# A minibinder against ribosomal protein uL18

The target was bacterial large ribosomal subunit protein uL18.

Target sequence: MPTKIEARLKRKNRIRKKLSGTTERPRLTVYKSLKHIYAQVVDDTTGKTLAFASSLSKDLKGQDEGDKKADAKRVGALIAQKCKAANVEAVVFDRNGFPYHGRIAAVADAAREAGLKF

Starting minibinder: MTFEEMRKILEANLNDSDAIAELFVISQEQYMGHPFANKYLLRFIKADQSGDVELLAETMRNVILGFEEDIKAEQ

Predicted starting complex, target first:
């Protein structure tokens, strides 16, 4: 049973702690703006990005048909491909507090379909 | 792409948020193996989310400058 002090520290740790990716299971983070979507896989122990993809990546040039959800699906497939090229098979998915809906879900679902485990 | 080329592209596209964001993506893909590439990601994302193209351009200018300084520091 937590004391008053232990409960406060637990809340502080929760607020300050982010999902941490390791070298074996790096952190997949997805960001969205009104017009663009970005996906990053980062090893939090080194601070290095192991894979990066965006709706604006050159790999997706000429694939601008469809809506923003279609863009998200293409980014999901692309980040999984880049993970495979970087020998990353499994990740920890960081939603940045967003619900598992819309473009965020589309990225995740497409990445899983392309073979990325999480 | 060189930092000089990045600055040239940025200064030619100060009012084009898509071009600025594309440049940011290029810079991330080129330097992602360096920890310094992460230092500016959230700041750039927030500028992109704001819809303020002047802020986005200034943010990208600072990204280019910061990458240039940080790559020199690794040498």
């Amino acid at each position: 049973m937590p004391t008053k002090i232990e409960a406060r520290l637990k809340r502080k740790n929760r607020i300050r702690k982010k999902l941490s990716g390791t070298t074996e299971r790096p952190r997949l983070t997805v960001y969205k703006s009104l017009k663009h979507i970005y996906a990053q896989v980062v090893d939090d122990t080194t601070g290095k990005t192991l894979a990066f993809a965006s709706s604006l990546s050159k790999d997706l040039k000429g694939q601008d048909e469809g809506d923003k959800k279609a863009d998200a699906k293409r980014v999901g497939a692309l980040i999984a491909q880049k993970c495979k090229a970087a020998n990353v098979e499994a990740v920890v998915f960081d939603r940045n507090g967003f619900p598992y809906h819309g473009r965020i879900a589309a990225v995740a679902d497409a990445a899983r379909e392309a073979g990325l485990k999480f | 792409m060189t930092f000089e080329e990045m600055r040239k592209i940025l200064e030619a596209n100060l009012n084009d948020s898509d071009a600025i964001a594309e440049l940011f993506v290029i810079s991330q893909e080129q330097y992602m193996g360096h920890p310094f590439a992460n230092k500016y990601l959230l700041r750039f994302i927030k500028a992109d989310q704001s819809g303020d193209v002047e802020l986005l351009a200034e943010t990208m200018r600072n990204v280019i400058l910061g990458f240039e300084e940080d790559i020199k520091a690794e040498q």

All structures and effects on binding described here were computed, and none was tested by experiment.

## The margins of the interface

Introduced together in trial 1, I26E, S27A, H34Y and E54K were a predicted improvement for binding, and the variant became the running best. On binder helix 2, I26 had only grazed the target's K58, whereas E26 formed a salt bridge with it. The other mutated positions made no steady target contact before or after. Binder L41 also shifted from the target's Y31 to its F52. No single mutation could be credited.

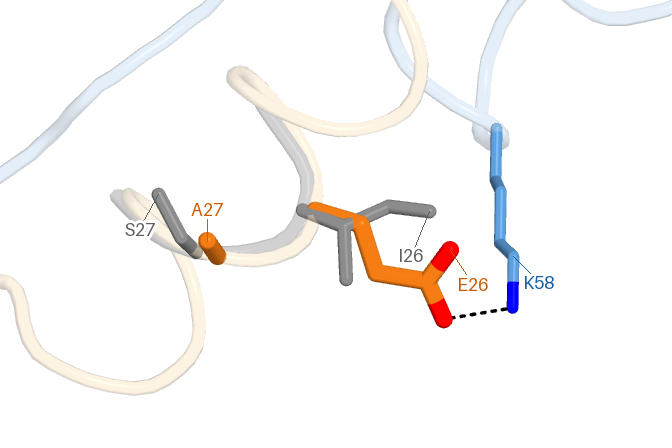
I26E and S27A near target K58, with old side chains in gray, new ones in orange and target residues in blue. Throughout, dashed lines are the polar contacts of just the one model drawn; the text goes by what most predictions agree on, which may be fewer bonds.

On the prediction for trial 2, L65K would leave binding about the same. Neither leucine nor lysine at this helix 4 position engaged the target, which probably explained the tolerance. The mutation was not kept.

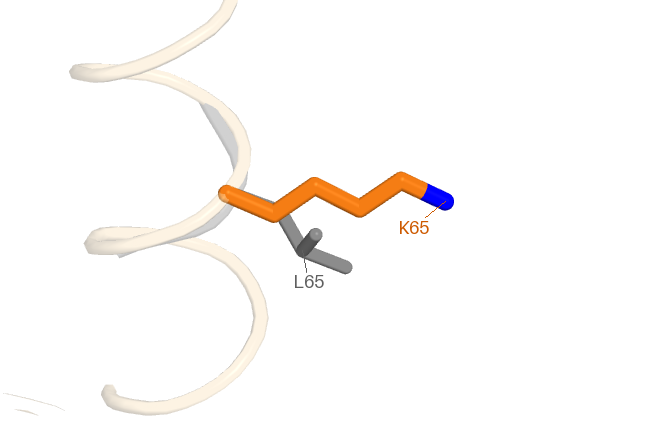
L65K, with no target residue close enough to be drawn.

## The binding face of helices 2 and 3

In trial 3, D48E was predicted to be unfavorable. On binder helix 3, D48 had hydrogen-bonded to the target's S33, H36 and Y38. Glutamate kept the bonds to S33 and Y38 but missed H36, which also lost its contact with binder A21. Since the charge was unchanged, the extra length seemed to be the difficulty.

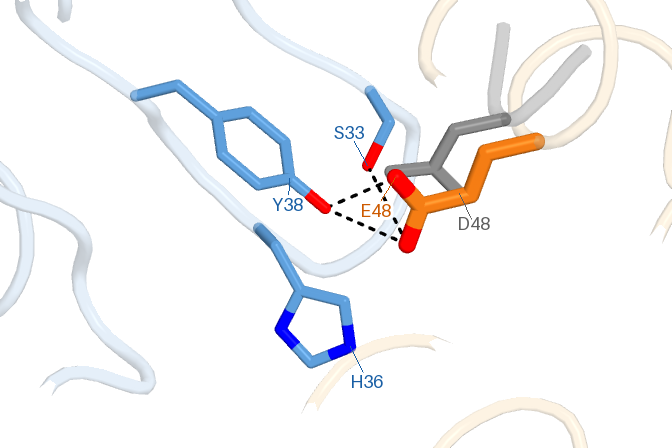
D48E with target S33, H36 and Y38.

Trial 4 combined Q28E, E29Q, N38S and L41I, a large setback for predicted binding. Binder E28 and I41 still lay against the target's F52, but neutral Q29 gave up the salt bridge to its K82. The shorter binder S38 bonded to the backbone of target G47 instead of to Q40. Contacts with the target's K35 and H36 were lost too, so the cost may have had several sources.

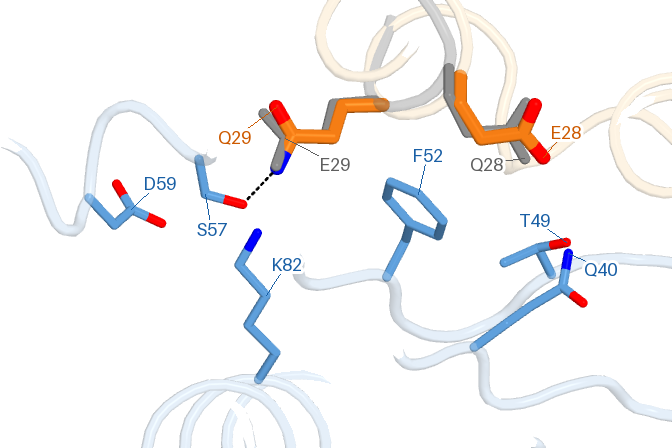
E29Q and Q28E with target Q40, T49, F52, S57, D59 and K82.

On the prediction for trial 5, E26V, E29F, M32A and I45V would make binding much weaker. The variant could not be placed reliably on the target. The mutations removed the acids paired with the target's K58 and K82, and shortened side chains that had rested on its T49, A51, Y31 and Y38. Their separate effects were unresolved.

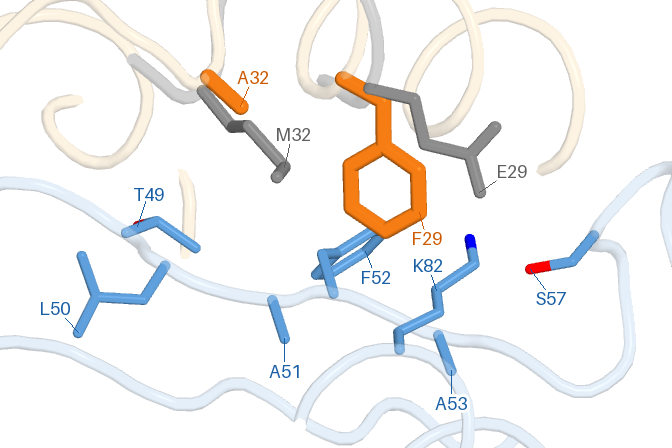
E29F and M32A, laid onto the earlier design's pose, near target T49, A51, F52, S57 and K82.

In trial 6, D18L, A21R, M32L and P35L were strongly unfavorable in the model. Leucine could not reproduce binder D18's salt bridge to target K35 or its hydrogen bond to H36, although binder R21 lay against the target's H36 and L56. In the binder's loop, L32 still covered target T49 and A51, but the backbone bond to T49 moved to binder G33. Binder L35 only brushed the target's G47 and K48, where proline had packed. These shifts suggested a disturbed fit at both ends of the interface.

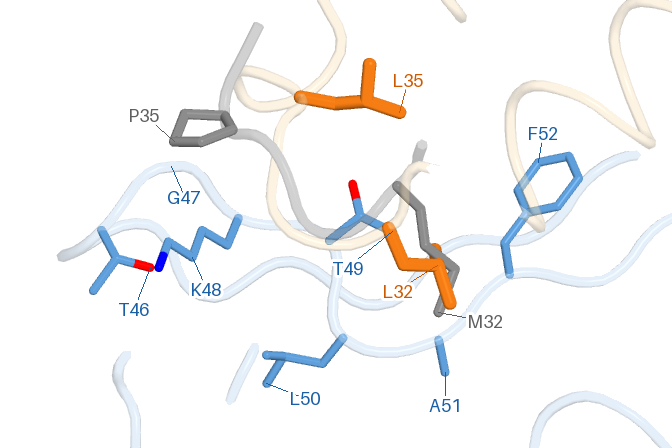
M32L and P35L beside target residues T46 through F52.

Introduced in trial 7, V25L, E29Q, M32Q and D48T were a severe predicted setback, leaving no dependable model of the complex. Binder V25 had nestled among the target's Y38, F52, S54 and L56, where leucine may have been too large. The variant also lacked the acids at binder positions 29 and 48 and the nonpolar methionine, so crowding was only one possible cause.

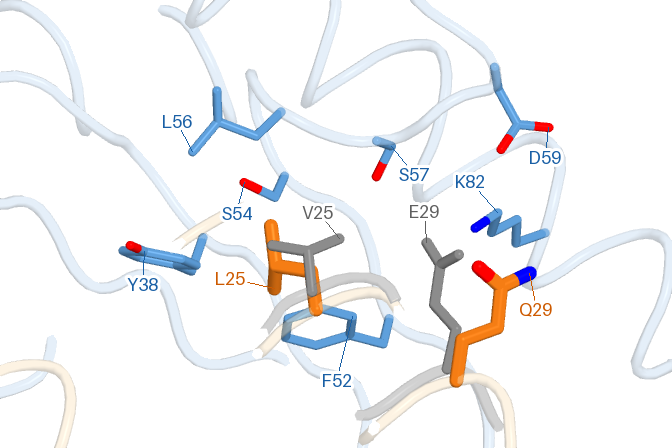
V25L and E29Q, laid onto the earlier design's pose, near target Y38, F52, S54, L56 and K82.

On the prediction for trial 8, A21P would make binding weaker. Proline touched the target's H36 as alanine had, but binder D48 lost its bond to H36, and binder P35 and L42 slipped off target G47 and Y31. Proline lacks a backbone amide hydrogen and may have distorted helix 2.

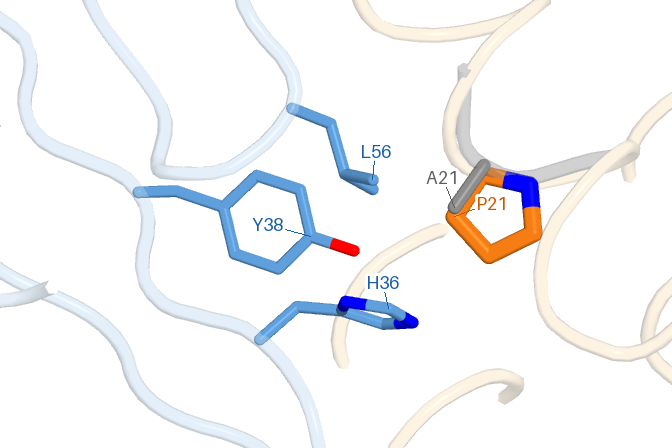
A21P with target H36, Y38 and L56.

In trial 9, E26W, E29H, F44Y and Q49N were predicted to be highly unfavorable, and the binding geometry became uncertain. Rings replaced the acids facing the target's K58 and K82. On binder helix 3, F44 had merely skimmed target Y38, while Q49 had bonded to the backbone of target K32, a reach that asparagine might lack. No individual cause could be singled out.

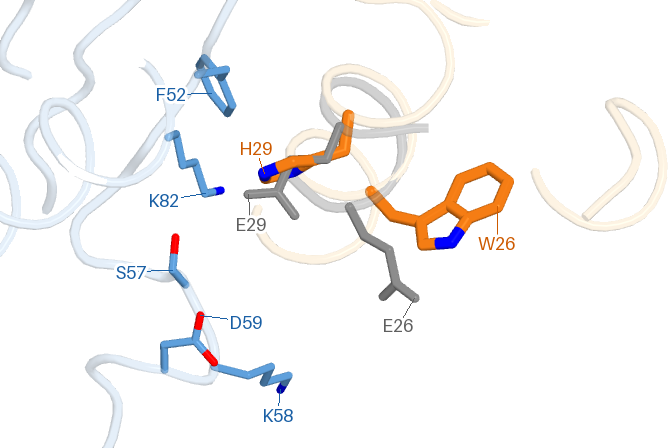
E29H and E26W near target F52, S57, K58, D59 and K82.

## The connecting loop and the target's aromatic surface

Introduced alone in trial 10, M32S was a major setback for predicted binding. Methionine had lain across the target's T49 and A51 while its backbone bonded to T49. Serine scarcely reached T49, the backbone bond passed to binder G33, and contacts with target K35, H36 and G47 were lost. A long nonpolar side chain apparently helped seat this loop against the target's strand.

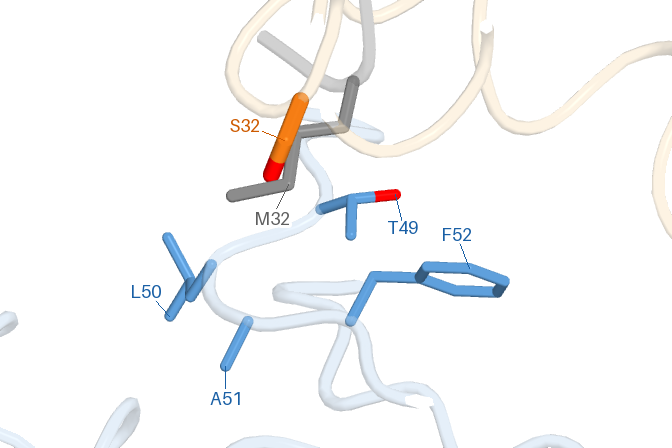
M32S with target T49, L50, A51 and F52.

On the prediction for trial 11, A21H would weaken binding greatly. Histidine kept alanine's contact with target H36, reached L56 and hydrogen-bonded to Y38. However, binder S17, D18 and V25 lost contacts with the target's K35, H36 and Y38, respectively. The larger residue seemed to gain its own contacts by displacing its neighbors.

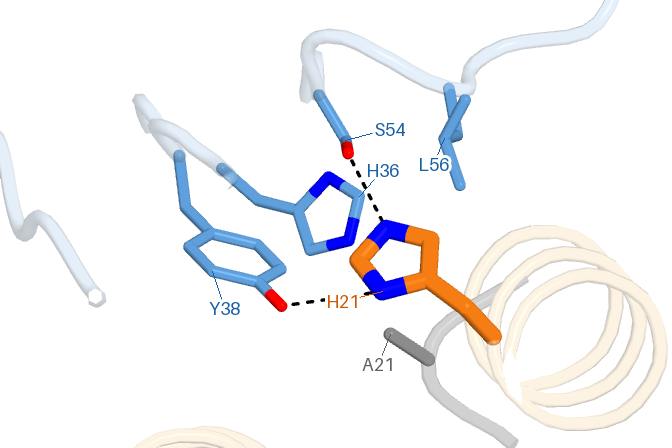
A21H with target H36, Y38, S54 and L56.

In trial 12, I45R was sharply unfavorable by prediction, and no trustworthy bound arrangement emerged. On binder helix 3, isoleucine had sat against the rings of the target's Y31 and Y38. A long, charged arginine probably fitted this aromatic patch poorly, especially on a target already rich in lysine.

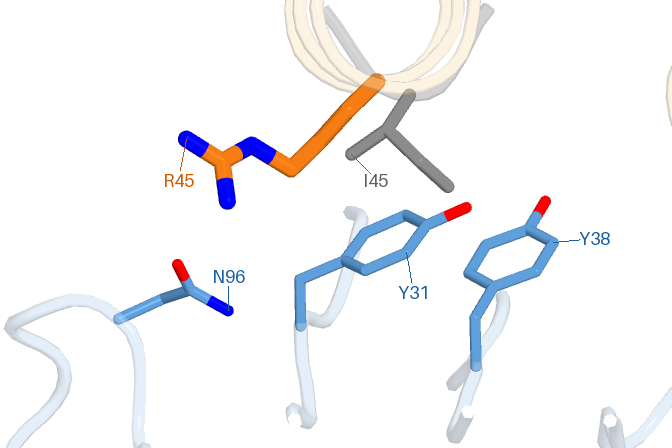
I45R near target Y31, Y38 and N96.

Trial 13 introduced D18A, F44Y, I45V and D48S, a large predicted setback that left the binder's placement unresolved. The binder lost the aspartates that had bonded around the target's S33, K35, H36 and Y38. Valine also offered less surface to target Y31 and Y38, and tyrosine added a hydroxyl nearby. Any of these could have contributed.

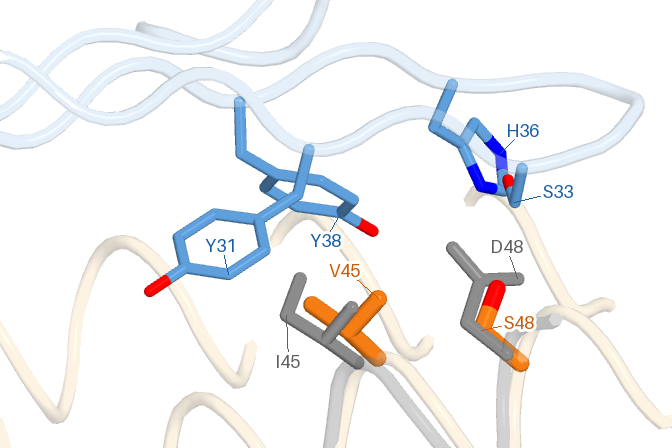
D48S and I45V, laid onto the earlier design's pose, near target Y31, S33, H36 and Y38.

## Helix 2 beside the target's lysines and F52

On the prediction for trial 14, E26I would make binding little different. Restoring the original isoleucine removed the salt bridge to target K58 and put no steady contact in its place. That bridge thus appeared dispensable and was unlikely to explain the gain in trial 1 by itself. The running best retained E26.

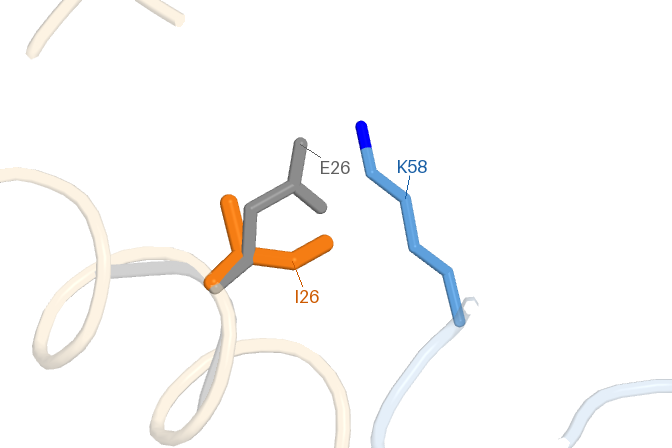
E26I with target K58.

In trial 15, Q28E, E29N, L42F and F44Y were predicted to be very unfavorable, with no reliable docking arrangement. The mutations placed a charge beside the target's F52, removed the partner of its K82, and enlarged side chains near its Y31 and Y38. Every variant replacing binder E29 had fared much worse, but each carried other mutations too.

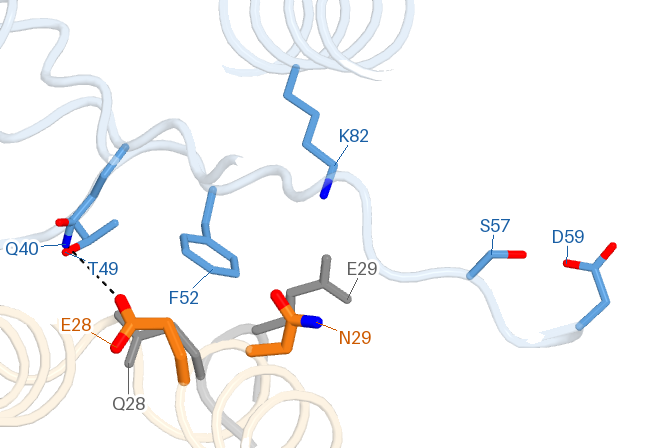
E29N and Q28E near target Q40, T49, F52, S57, D59 and K82.

Introduced in trial 16, E22D was a setback for predicted binding. Glutamate had formed a salt bridge with the target's K61, whereas aspartate only grazed its L56. Binder V25 also lost contact with target Y38. The shorter acid evidently could not span the distance to the lysine.

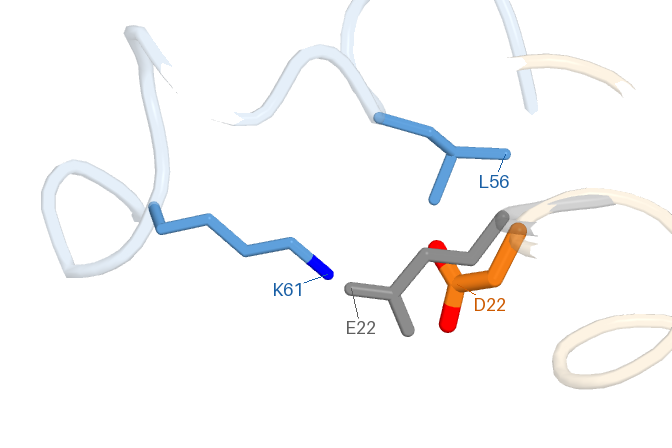
E22D with target L56 and K61.

On the prediction for trial 17, Q28F would make binding stronger, and this variant became the running best. Glutamine had rested on the target's F52, and phenylalanine extended that contact to T49. Binder D48 also settled against target H36, although binder V25 lost target L56 and binder E29 lost its bond to target S57. Broader nonpolar coverage of the target's strands probably outweighed these losses.

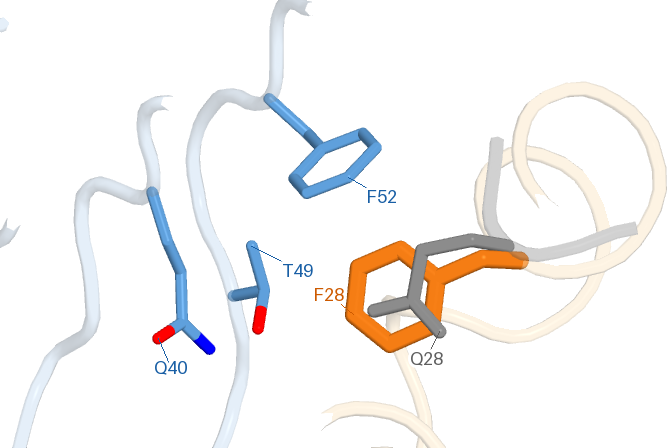
Q28F with target Q40, T49 and F52.

In trial 18, D18Y, E26W, G33Q and D48T were strongly unfavorable in the model. Binder Y18 lay on the target's H36 and L56 but lacked aspartate's bonds to K35 and H36. Binder T48 made only glancing contact with target S33 and Y38, losing its predecessor's hydrogen bonds. Binder W26 found no steady partner, and Q33, like the glycine it replaced, hardly engaged the target. Loss of the polar network was a plausible, though not isolated, cause.

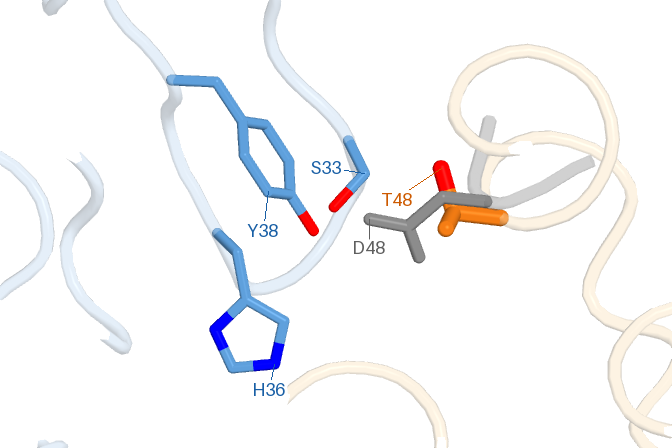
D48T with target S33, H36 and Y38.

## The interface as a whole

The best design came from trial 17 and carried I26E, S27A, Q28F, H34Y and E54K. It was predicted to bind far better than the starting design, with a confidently modeled interface.

Final sequence: MTFEEMRKILEANLNDSDAIAELFVEAFEQYMGYPFANKYLLRFIKADQSGDVKLLAETMRNVILGFEEDIKAEQ

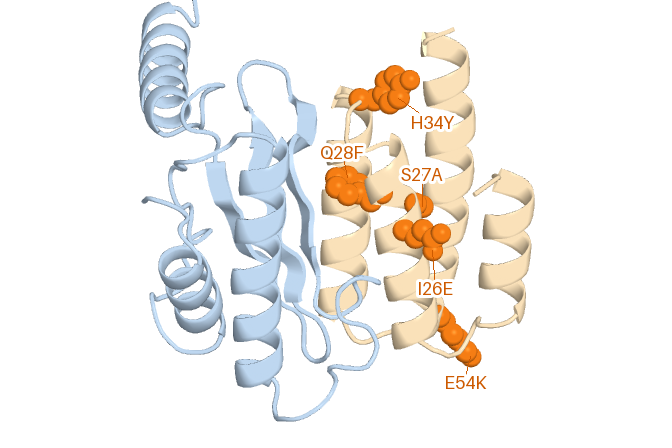
The whole final complex, with the target in pale blue, the binder in pale orange and side chains that differ from the start as orange spheres.

The predictions favored a nonpolar center against the target's strands: an aromatic ring at binder position 28 over target T49 and F52, methionine at 32 over T49 and A51, and isoleucine at 45 against Y31 and Y38. Binder V25, L41 and L42 completed this surface, and a small alanine at 21 suited the space beside target H36.

Around that center, they favored acids of the right length: glutamate at binder position 22 for target K61, and aspartate at 48 for target S33, H36 and Y38. Binder D18 and E29, paired with target K35 and K82, also seemed worth keeping, though neither was mutated alone. Binder positions 26 and 65 tolerated their single mutations. The changes to avoid, on these predictions, were bulk or proline at 21, a small polar residue at 32, arginine at 45, and exchanges between aspartate and glutamate at 22 or 48.